Engineer: The target is a Cro/C1-type HTH DNA-binding domain-containing protein from Eubacteriales: MSRTSEYKKEHDTKNIFYVKKYGKMHVCLAEIIERKHMTRNALARATDTRFEVVKKWYDDSITSIDLDVLARFCYVLDCKPEDLIKYQIEES

The starting nanobody, numbered sequentially along its chain, is: QVQLQESGGGLVQAGGSLRLSCAASGNISSSRSRGWYRQAPGKEREFVAAIYAVGLTNYADSVKGRFTISRDNAKNTVYLQMNSLKPEDTAVYYCASGLNRYWGQGTQVTVSS

Predicted complex (target, then binder):
Amino acid sequence: MSRTSEYKKEHDTKNIFYVKKYGKMHVCLAEIIERKHMTRNALARATDTRFEVVKKWYDDSITSIDLDVLARFCYVLDCKPEDLIKYQIEES
Amino acid sequence: QVQLQESGGGLVQAGGSLRLSCAASGNISSSRSRGWYRQAPGKEREFVAAIYAVGLTNYADSVKGRFTISRDNAKNTVYLQMNSLKPEDTAVYYCASGLNRYWGQGTQVTVSS
Repeated sequence: MSRTSEYKKEHDTKNIFYVKKYGKMHVCLAEIIERKHMTRNALARATDTRFEVVKKWYDDSITSIDLDVLARFCYVLDCKPEDLIKYQIEES
Repeated sequence: QVQLQESGGGLVQAGGSLRLSCAASGNISSSRSRGWYRQAPGKEREFVAAIYAVGLTNYADSVKGRFTISRDNAKNTVYLQMNSLKPEDTAVYYCASGLNRYWGQGTQVTVSS
């Protein structure tokens, strides 16, 4: 009788995101908007985006991204998505 | 690659006017904004004016009301109309695309008293 049903060597791969630090996404609007000589209020008006949404991008506190908002920011600020959102692995 | 060519600089008396032009060529679809910066001898380069997509504009406080940035999309050319010029406006004026991404060679503006 095989014991393959009792033993799983691979169970840790399903849980990698619970036990490893894999980095964080950062939103870099504050740096980009200053470099482009624009204000949060001007960006909100130019993109037809609520100011509180722009503020969350500015504060690096947003946790989900509306892709259309991202596209409007890129268009008005004349930048690419990779200028606005960055992946950073934390080193210990 | 974007190529930028400034023109229209020169010597002008205080109170006078100049119009700078910045013609773009090459892969201009990679940039939707244009700006003007200037650098006087011994000083850091400073922002003057920008024009963005949707026609939004911005100006440094020192030039508001005197300078106007505009764009002719058919010619891929951005203009800086400089009125009421002062000796403090003397500098090399640089056109930039994507604001501080692509630069022209610069054009000298000299305002004499």

Analyst: All structures and binding effects here are computed, and would need experiments to confirm them.

Engineer: What does Ser31→Leu + Ala53→Arg do to the starting design?

Analyst: Computed binding goes down sharply. Ser31 in CDR1 hydrogen-bonds to the target's Asp78, and Ala53 in CDR2 rests against the target's Tyr75. Leucine lacks the hydroxyl and arginine may crowd the ring, but the variant has no reliable placement, and either swap could be responsible.

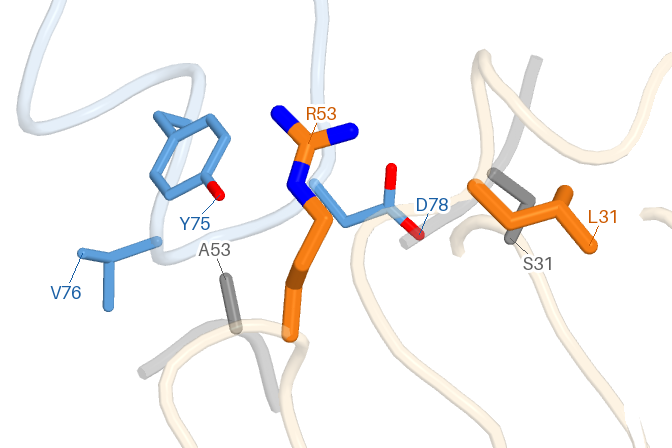
Ser31→Leu + Ala53→Arg laid onto the earlier pose near target Tyr75 and Asp78, with old side chains gray, new ones orange and target residues blue. Here and below, any dashes link polar atoms that lie close in one sampled model; a bond that most other predictions lack is treated as absent in the text.

Engineer: How about Arg32→Lys + Tyr52→Leu?

Analyst: That is a far poorer predicted binder, with no dependable pose. Arg32 in CDR1 forms a salt bridge with the target's Asp78 and hydrogen-bonds to the backbone of Cys74 and Tyr75. Tyr52 in CDR2 bonds to the target backbone at Lys36 and His37 and touches Met38. Lysine keeps the charge with fewer hydrogen-bond donors, while leucine offers neither ring nor hydroxyl. Their effects can't be separated.

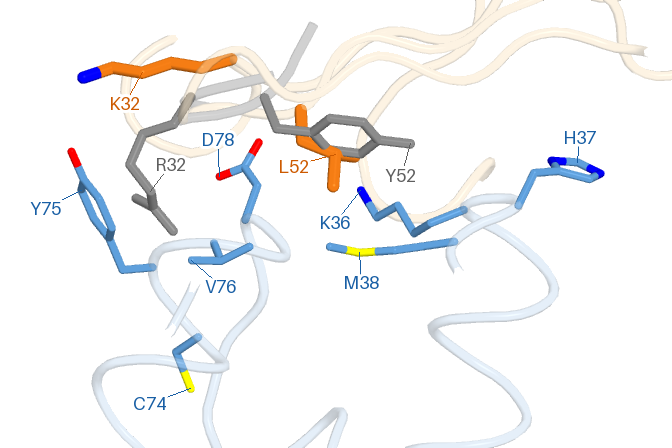
Arg32→Lys + Tyr52→Leu with target Lys36, His37, Met38, Cys74, Tyr75 and Asp78.

Engineer: And Tyr52→Met + Asn100→Gly?

Analyst: The modelled interface deteriorates badly, leaving the binding mode uncertain. Besides replacing the tyrosine, this removes the CDR3 side chain that lies against the target's Arg35, and glycine may loosen that loop.

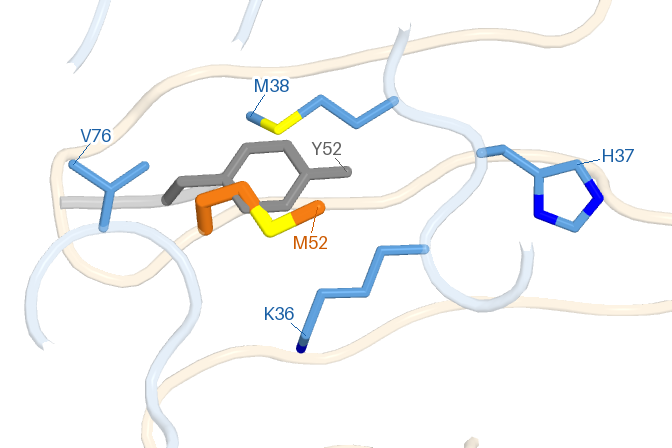
Tyr52→Met beside target Lys36, His37, Met38 and Val76.

Engineer: What happens with Tyr52→Met alone?

Analyst: It is predicted to bind much more weakly, again without a trustworthy pose, so this swap is damaging even with Asn100 intact. Methionine is hydrophobic, but probably can't replace a rigid ring whose hydroxyl reaches the target's backbone. The starting design remains the incumbent.

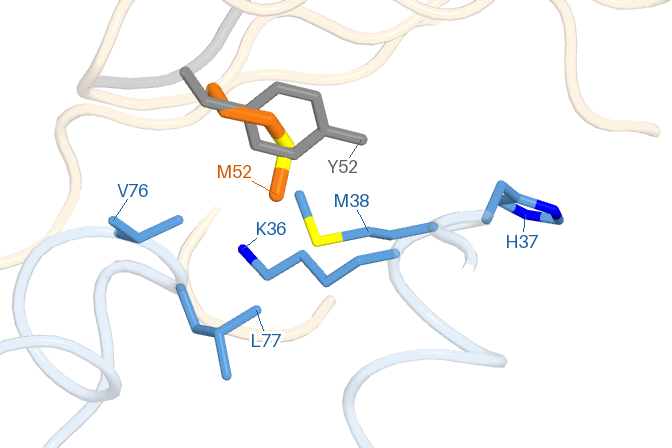
Tyr52→Met among target Lys36, His37, Met38, Val76 and Leu77.

Engineer: What comes of Ser33→Glu + Asn58→Thr?

Analyst: Computed binding goes up, and this becomes the incumbent. In CDR1, Glu33 gives up serine's side-chain hydrogen bond to the target's Asp78, keeps the backbone one, and forms a salt bridge with Lys36, though it sits near Asp78's like charge. In CDR2, Asn58 bonded to the target backbone at His37; Thr58 bonds to it at Lys36 and nestles against His37 and Met38.

The pose also shifts. Framework residues Tyr37 and Phe47 now engage the target's Lys36, and the binder's Val54 meets Ala46. Ser31 loses its bond to Asp78, and Arg32 its bonds to the Cys74 and Tyr75 backbone. This round alone can't divide the credit.

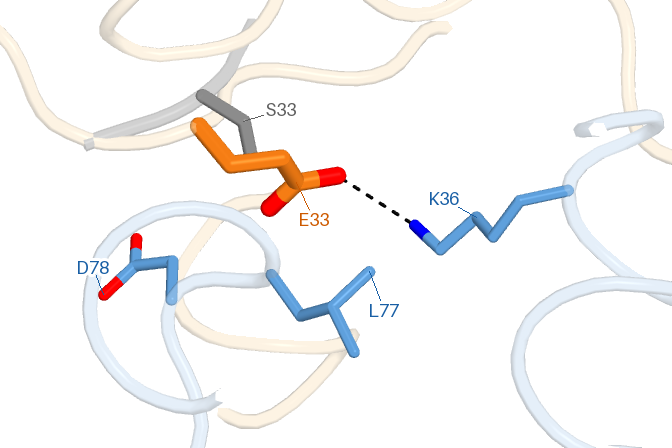
Ser33→Glu with target Lys36, Leu77 and Asp78.

Engineer: From there, what about Thr58→Met + Leu99→Lys?

Analyst: The pair is expected to hurt a great deal, and no convincing pose emerges. Methionine lacks Thr58's hydroxyl. Leu99 in CDR3 now sits against the target's Ile32, Cys79 and Asp83, with a backbone-to-backbone hydrogen bond to Asp78. Lysine would bring charge to that partly hydrophobic patch. Either change could be the cause.

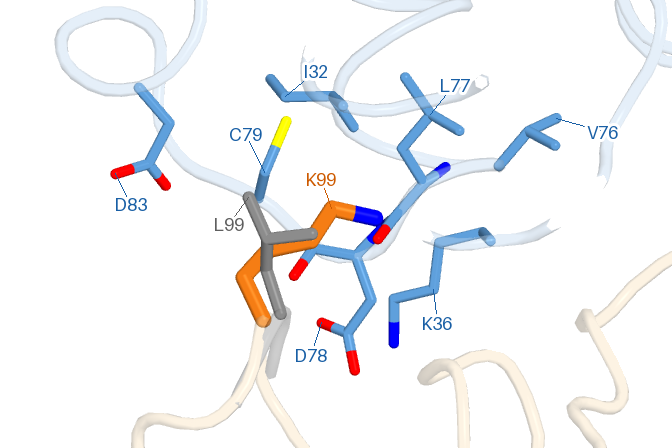
Leu99→Lys laid onto the earlier pose near target Ile32, Lys36, Asp78, Cys79 and Asp83.

Engineer: Suppose we revert with Thr58→Asn, keeping Glu33?

Analyst: Computed binding falls steeply, and the placement becomes unreliable. Asparagine served in the starting design, so the preference depends on context. Alongside Glu33, threonine's compact, branched shape probably suits the job of bonding to the target's Lys36 backbone while touching His37 and Met38.

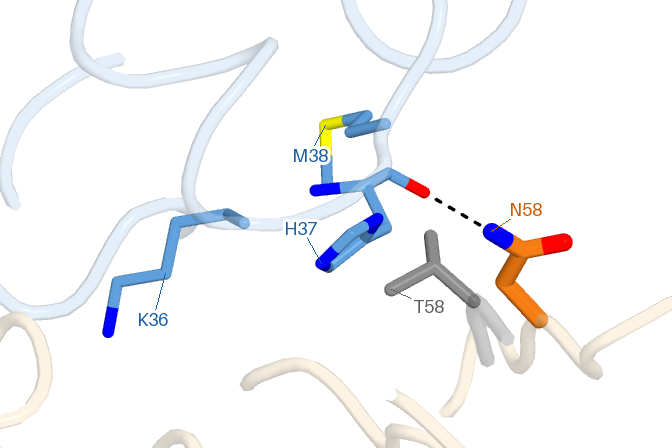
Thr58→Asn beside target Lys36, His37 and Met38.

Engineer: And the other reversion, Glu33→Ser, keeping Thr58?

Analyst: That is a poorer predicted binder than the incumbent. Serine regains its side-chain hydrogen bond to the target's Asp78 but loses the salt bridge to Lys36. The bridge seems worth more, even with two acids close together. Since each reversion costs something, both Glu33 and Thr58 stay.

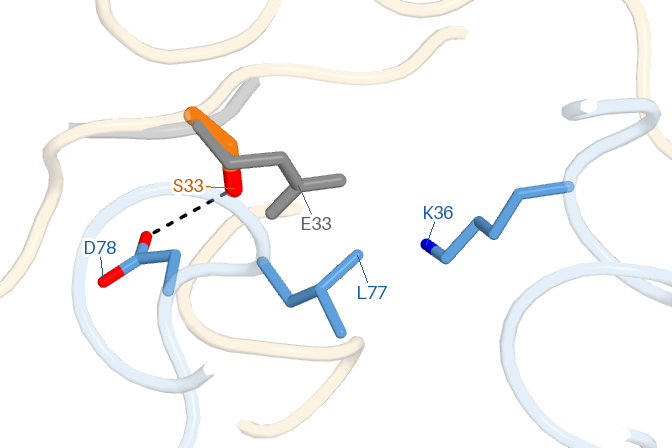
Glu33→Ser with target Lys36, Leu77 and Asp78.

Engineer: Where does Arg32→Tyr + Arg101→Leu lead?

Analyst: The modelled interface deteriorates severely, with no well-defined pose. Arg32 pairs with the target's Asp78, while Arg101 in CDR3 pairs with Asp83 and lies along Lys80. Neutral replacements can't form those salt bridges, although the damage can't be assigned to one of them here.

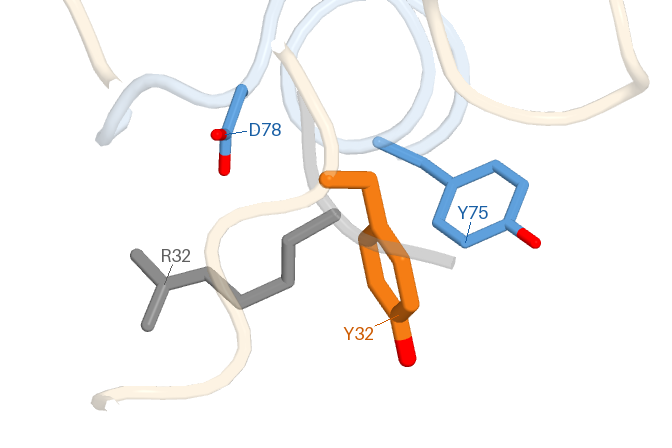
Arg32→Tyr near target Tyr75 and Asp78.

Engineer: Then what does Arg101→Leu do by itself?

Analyst: It is predicted to bind far more weakly. Leucine makes no lasting contact with the target, and its CDR3 neighbours suffer too: Gly98 loses its backbone hydrogen bond to Asp78, and Leu99 leaves Ile32. Arginine's bridge to Asp83 probably anchors the loop, outweighing any repulsion from the target's Lys80.

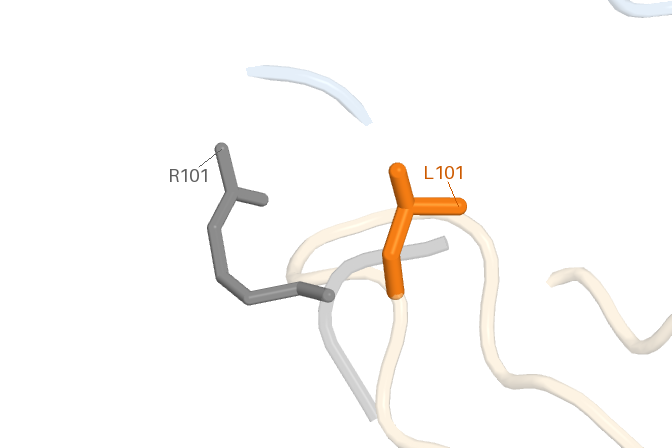
Arg101→Leu, with the earlier binder laid onto the new pose.

Engineer: How does Thr58→Tyr fare?

Analyst: Computed binding drops heavily, and the nanobody finds no credible position. Tyrosine has a hydroxyl, but at the far end of a large ring, where it is unlikely to reproduce threonine's bond to the target's Lys36 backbone. Together with the asparagine result, this suggests a site that is particular about shape.

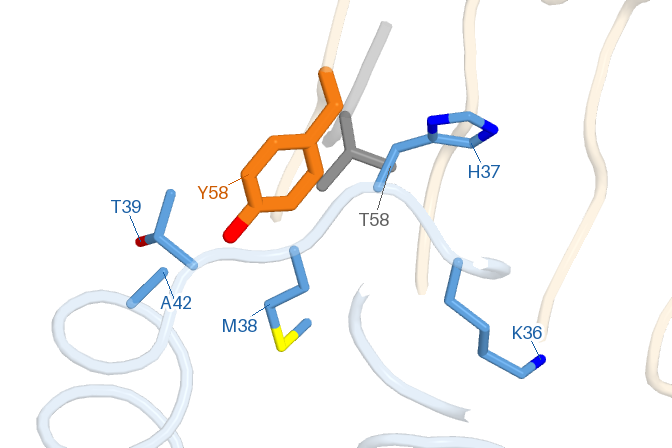
Thr58→Tyr near target Lys36, His37, Met38, Thr39 and Ala42.

Engineer: What about Gly98→Pro in CDR3?

Analyst: It is expected to hurt substantially. Glycine's backbone hydrogen-bonds to the target's Asp78, whereas proline only leans against it. Proline has no backbone NH and restricts the loop's shape, which may explain why Leu99 also loses the target's Ile32, and Tyr37 and Phe47 lose Lys36. New contacts from Arg32 and Tyr52 don't compensate.

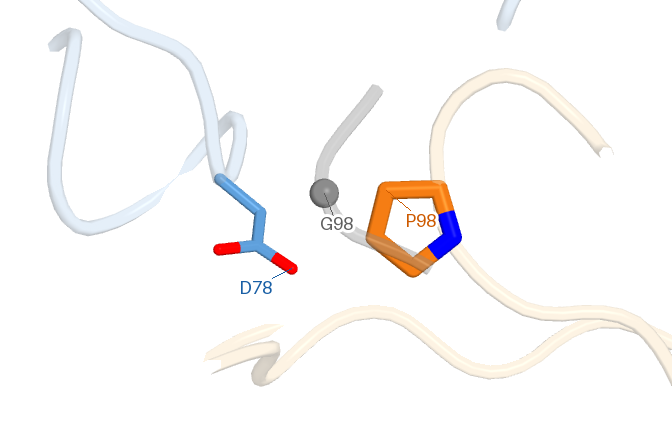
Gly98→Pro beside target Asp78.

Engineer: And Leu56→Met in CDR2?

Analyst: Computed binding is essentially unchanged, so the incumbent keeps leucine. Leu56 touches the target's Met38 and Ala42, and methionine preserves those contacts while reaching Ala46. Either hydrophobic side chain seems to suit this surface, and the added reach brings no clear benefit.

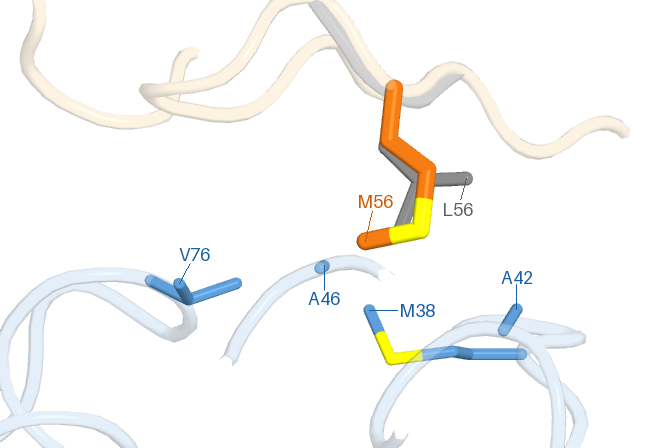
Leu56→Met with target Met38, Ala42, Ala46 and Val76.

Engineer: What is the effect of Leu99→Asn + Arg101→Ile?

Analyst: The result is a much poorer predicted binder. Asn99 hydrogen-bonds to the target's Lys36 and the Asp78 backbone, but abandons leucine's packing with Ile32, Cys79 and Asp83. Ile101 keeps no stable hold on the target, so the Asp83 bridge goes. Tyr37 and Phe47 also let go of Lys36, and Gly98 of Asp78. Losing Arg101 was already costly alone, so asparagine's share is unknown.

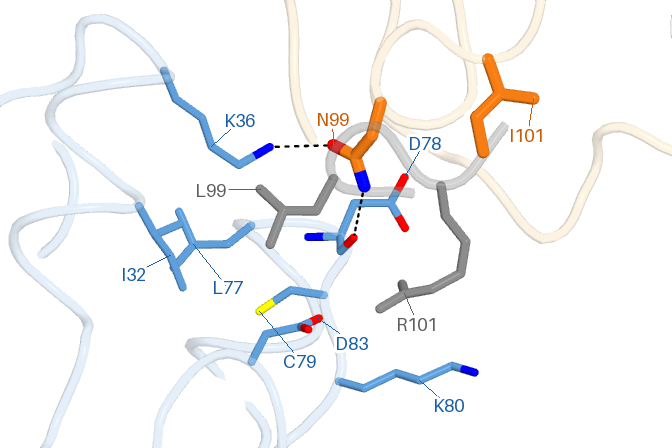
Leu99→Asn + Arg101→Ile with target Ile32, Lys36, Asp78, Cys79, Lys80 and Asp83.

Engineer: How does Asn100→Glu turn out?

Analyst: The modelled interface improves, making this the new incumbent. Asn100 was hydrogen-bonding to the target's Lys36; the longer, negatively charged glutamate instead forms a salt bridge with Arg35 on the same helix. The binder's Glu33 and Tyr37 still serve Lys36, and Tyr52 now touches it too. The gain plausibly comes from giving a neighbouring positive charge its own partner.

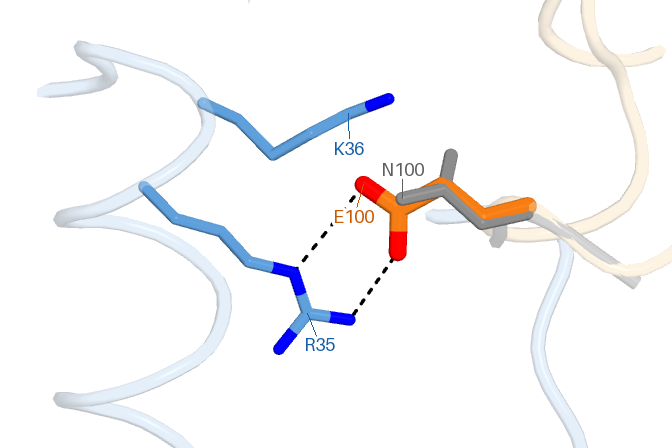
Asn100→Glu beside target Arg35 and Lys36.

Engineer: With Glu100 in place, what does Arg101→Pro do?

Analyst: Computed binding goes down a long way. Proline loses the bridge to the target's Asp83 and has no persistent contact of its own. Farther off, Tyr37, Phe47 and Thr58 all lose interactions with the target's Lys36. Proline may distort CDR3, but leucine was also damaging here, so the missing arginine is the simpler explanation.

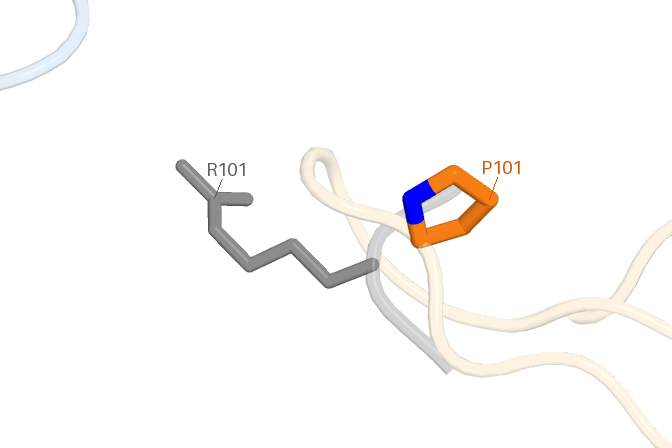
Arg101→Pro, with the earlier binder laid onto the new pose.

Engineer: Which design comes out best overall?

Analyst: The one carrying Ser33→Glu + Asn58→Thr + Asn100→Glu. It is a far better predicted binder than the start, and its interface is modelled with confidence: QVQLQESGGGLVQAGGSLRLSCAASGNISSSRERGWYRQAPGKEREFVAAIYAVGLTTYADSVKGRFTISRDNAKNTVYLQMNSLKPEDTAVYYCASGLERYWGQGTQVTVSS

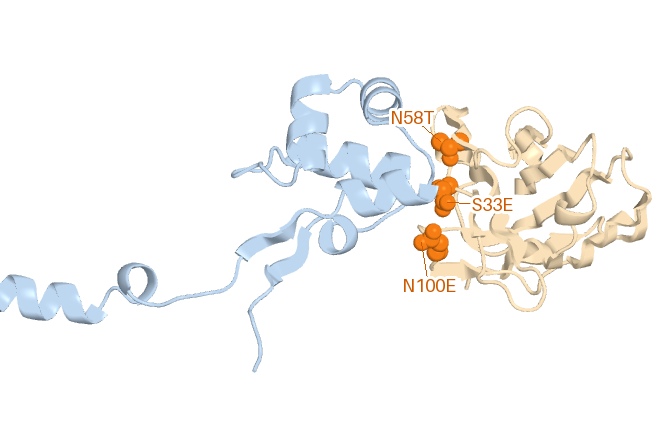
The whole final complex, with the target pale blue, the binder pale orange and side chains that differ from the start as orange spheres.

Engineer: So what does this target want from a binder?

Analyst: The predictions favor matching its charges on both sides of the site. The target's helical Arg35 and Lys36 take acidic partners, Glu100 and Glu33, while its Asp78 and Asp83 take Arg32 and Arg101. Of those arginines, only Arg101 has its importance shown by single swaps.

Around the target's Lys36 and the His37–Met38 loop, they favor a small, branched hydroxyl side chain at binder position 58 and tyrosine at 52, supported by framework Tyr37 and Phe47. Gly98 keeps a backbone hydrogen bond available for the target's Asp78. Leu99 supplies hydrophobic contact with Ile32 and Cys79, though it is never varied alone, and position 56 accepts leucine or methionine against Met38 and Ala42.

The changes to avoid, on these predictions, are uncharged replacements for Arg101, proline at 98, methionine at 52, and asparagine or tyrosine at 58 once Glu33 is present. Extra contacts count for little when a swap gives up the salt bridges and backbone hydrogen bonds that appear to hold the nanobody in place.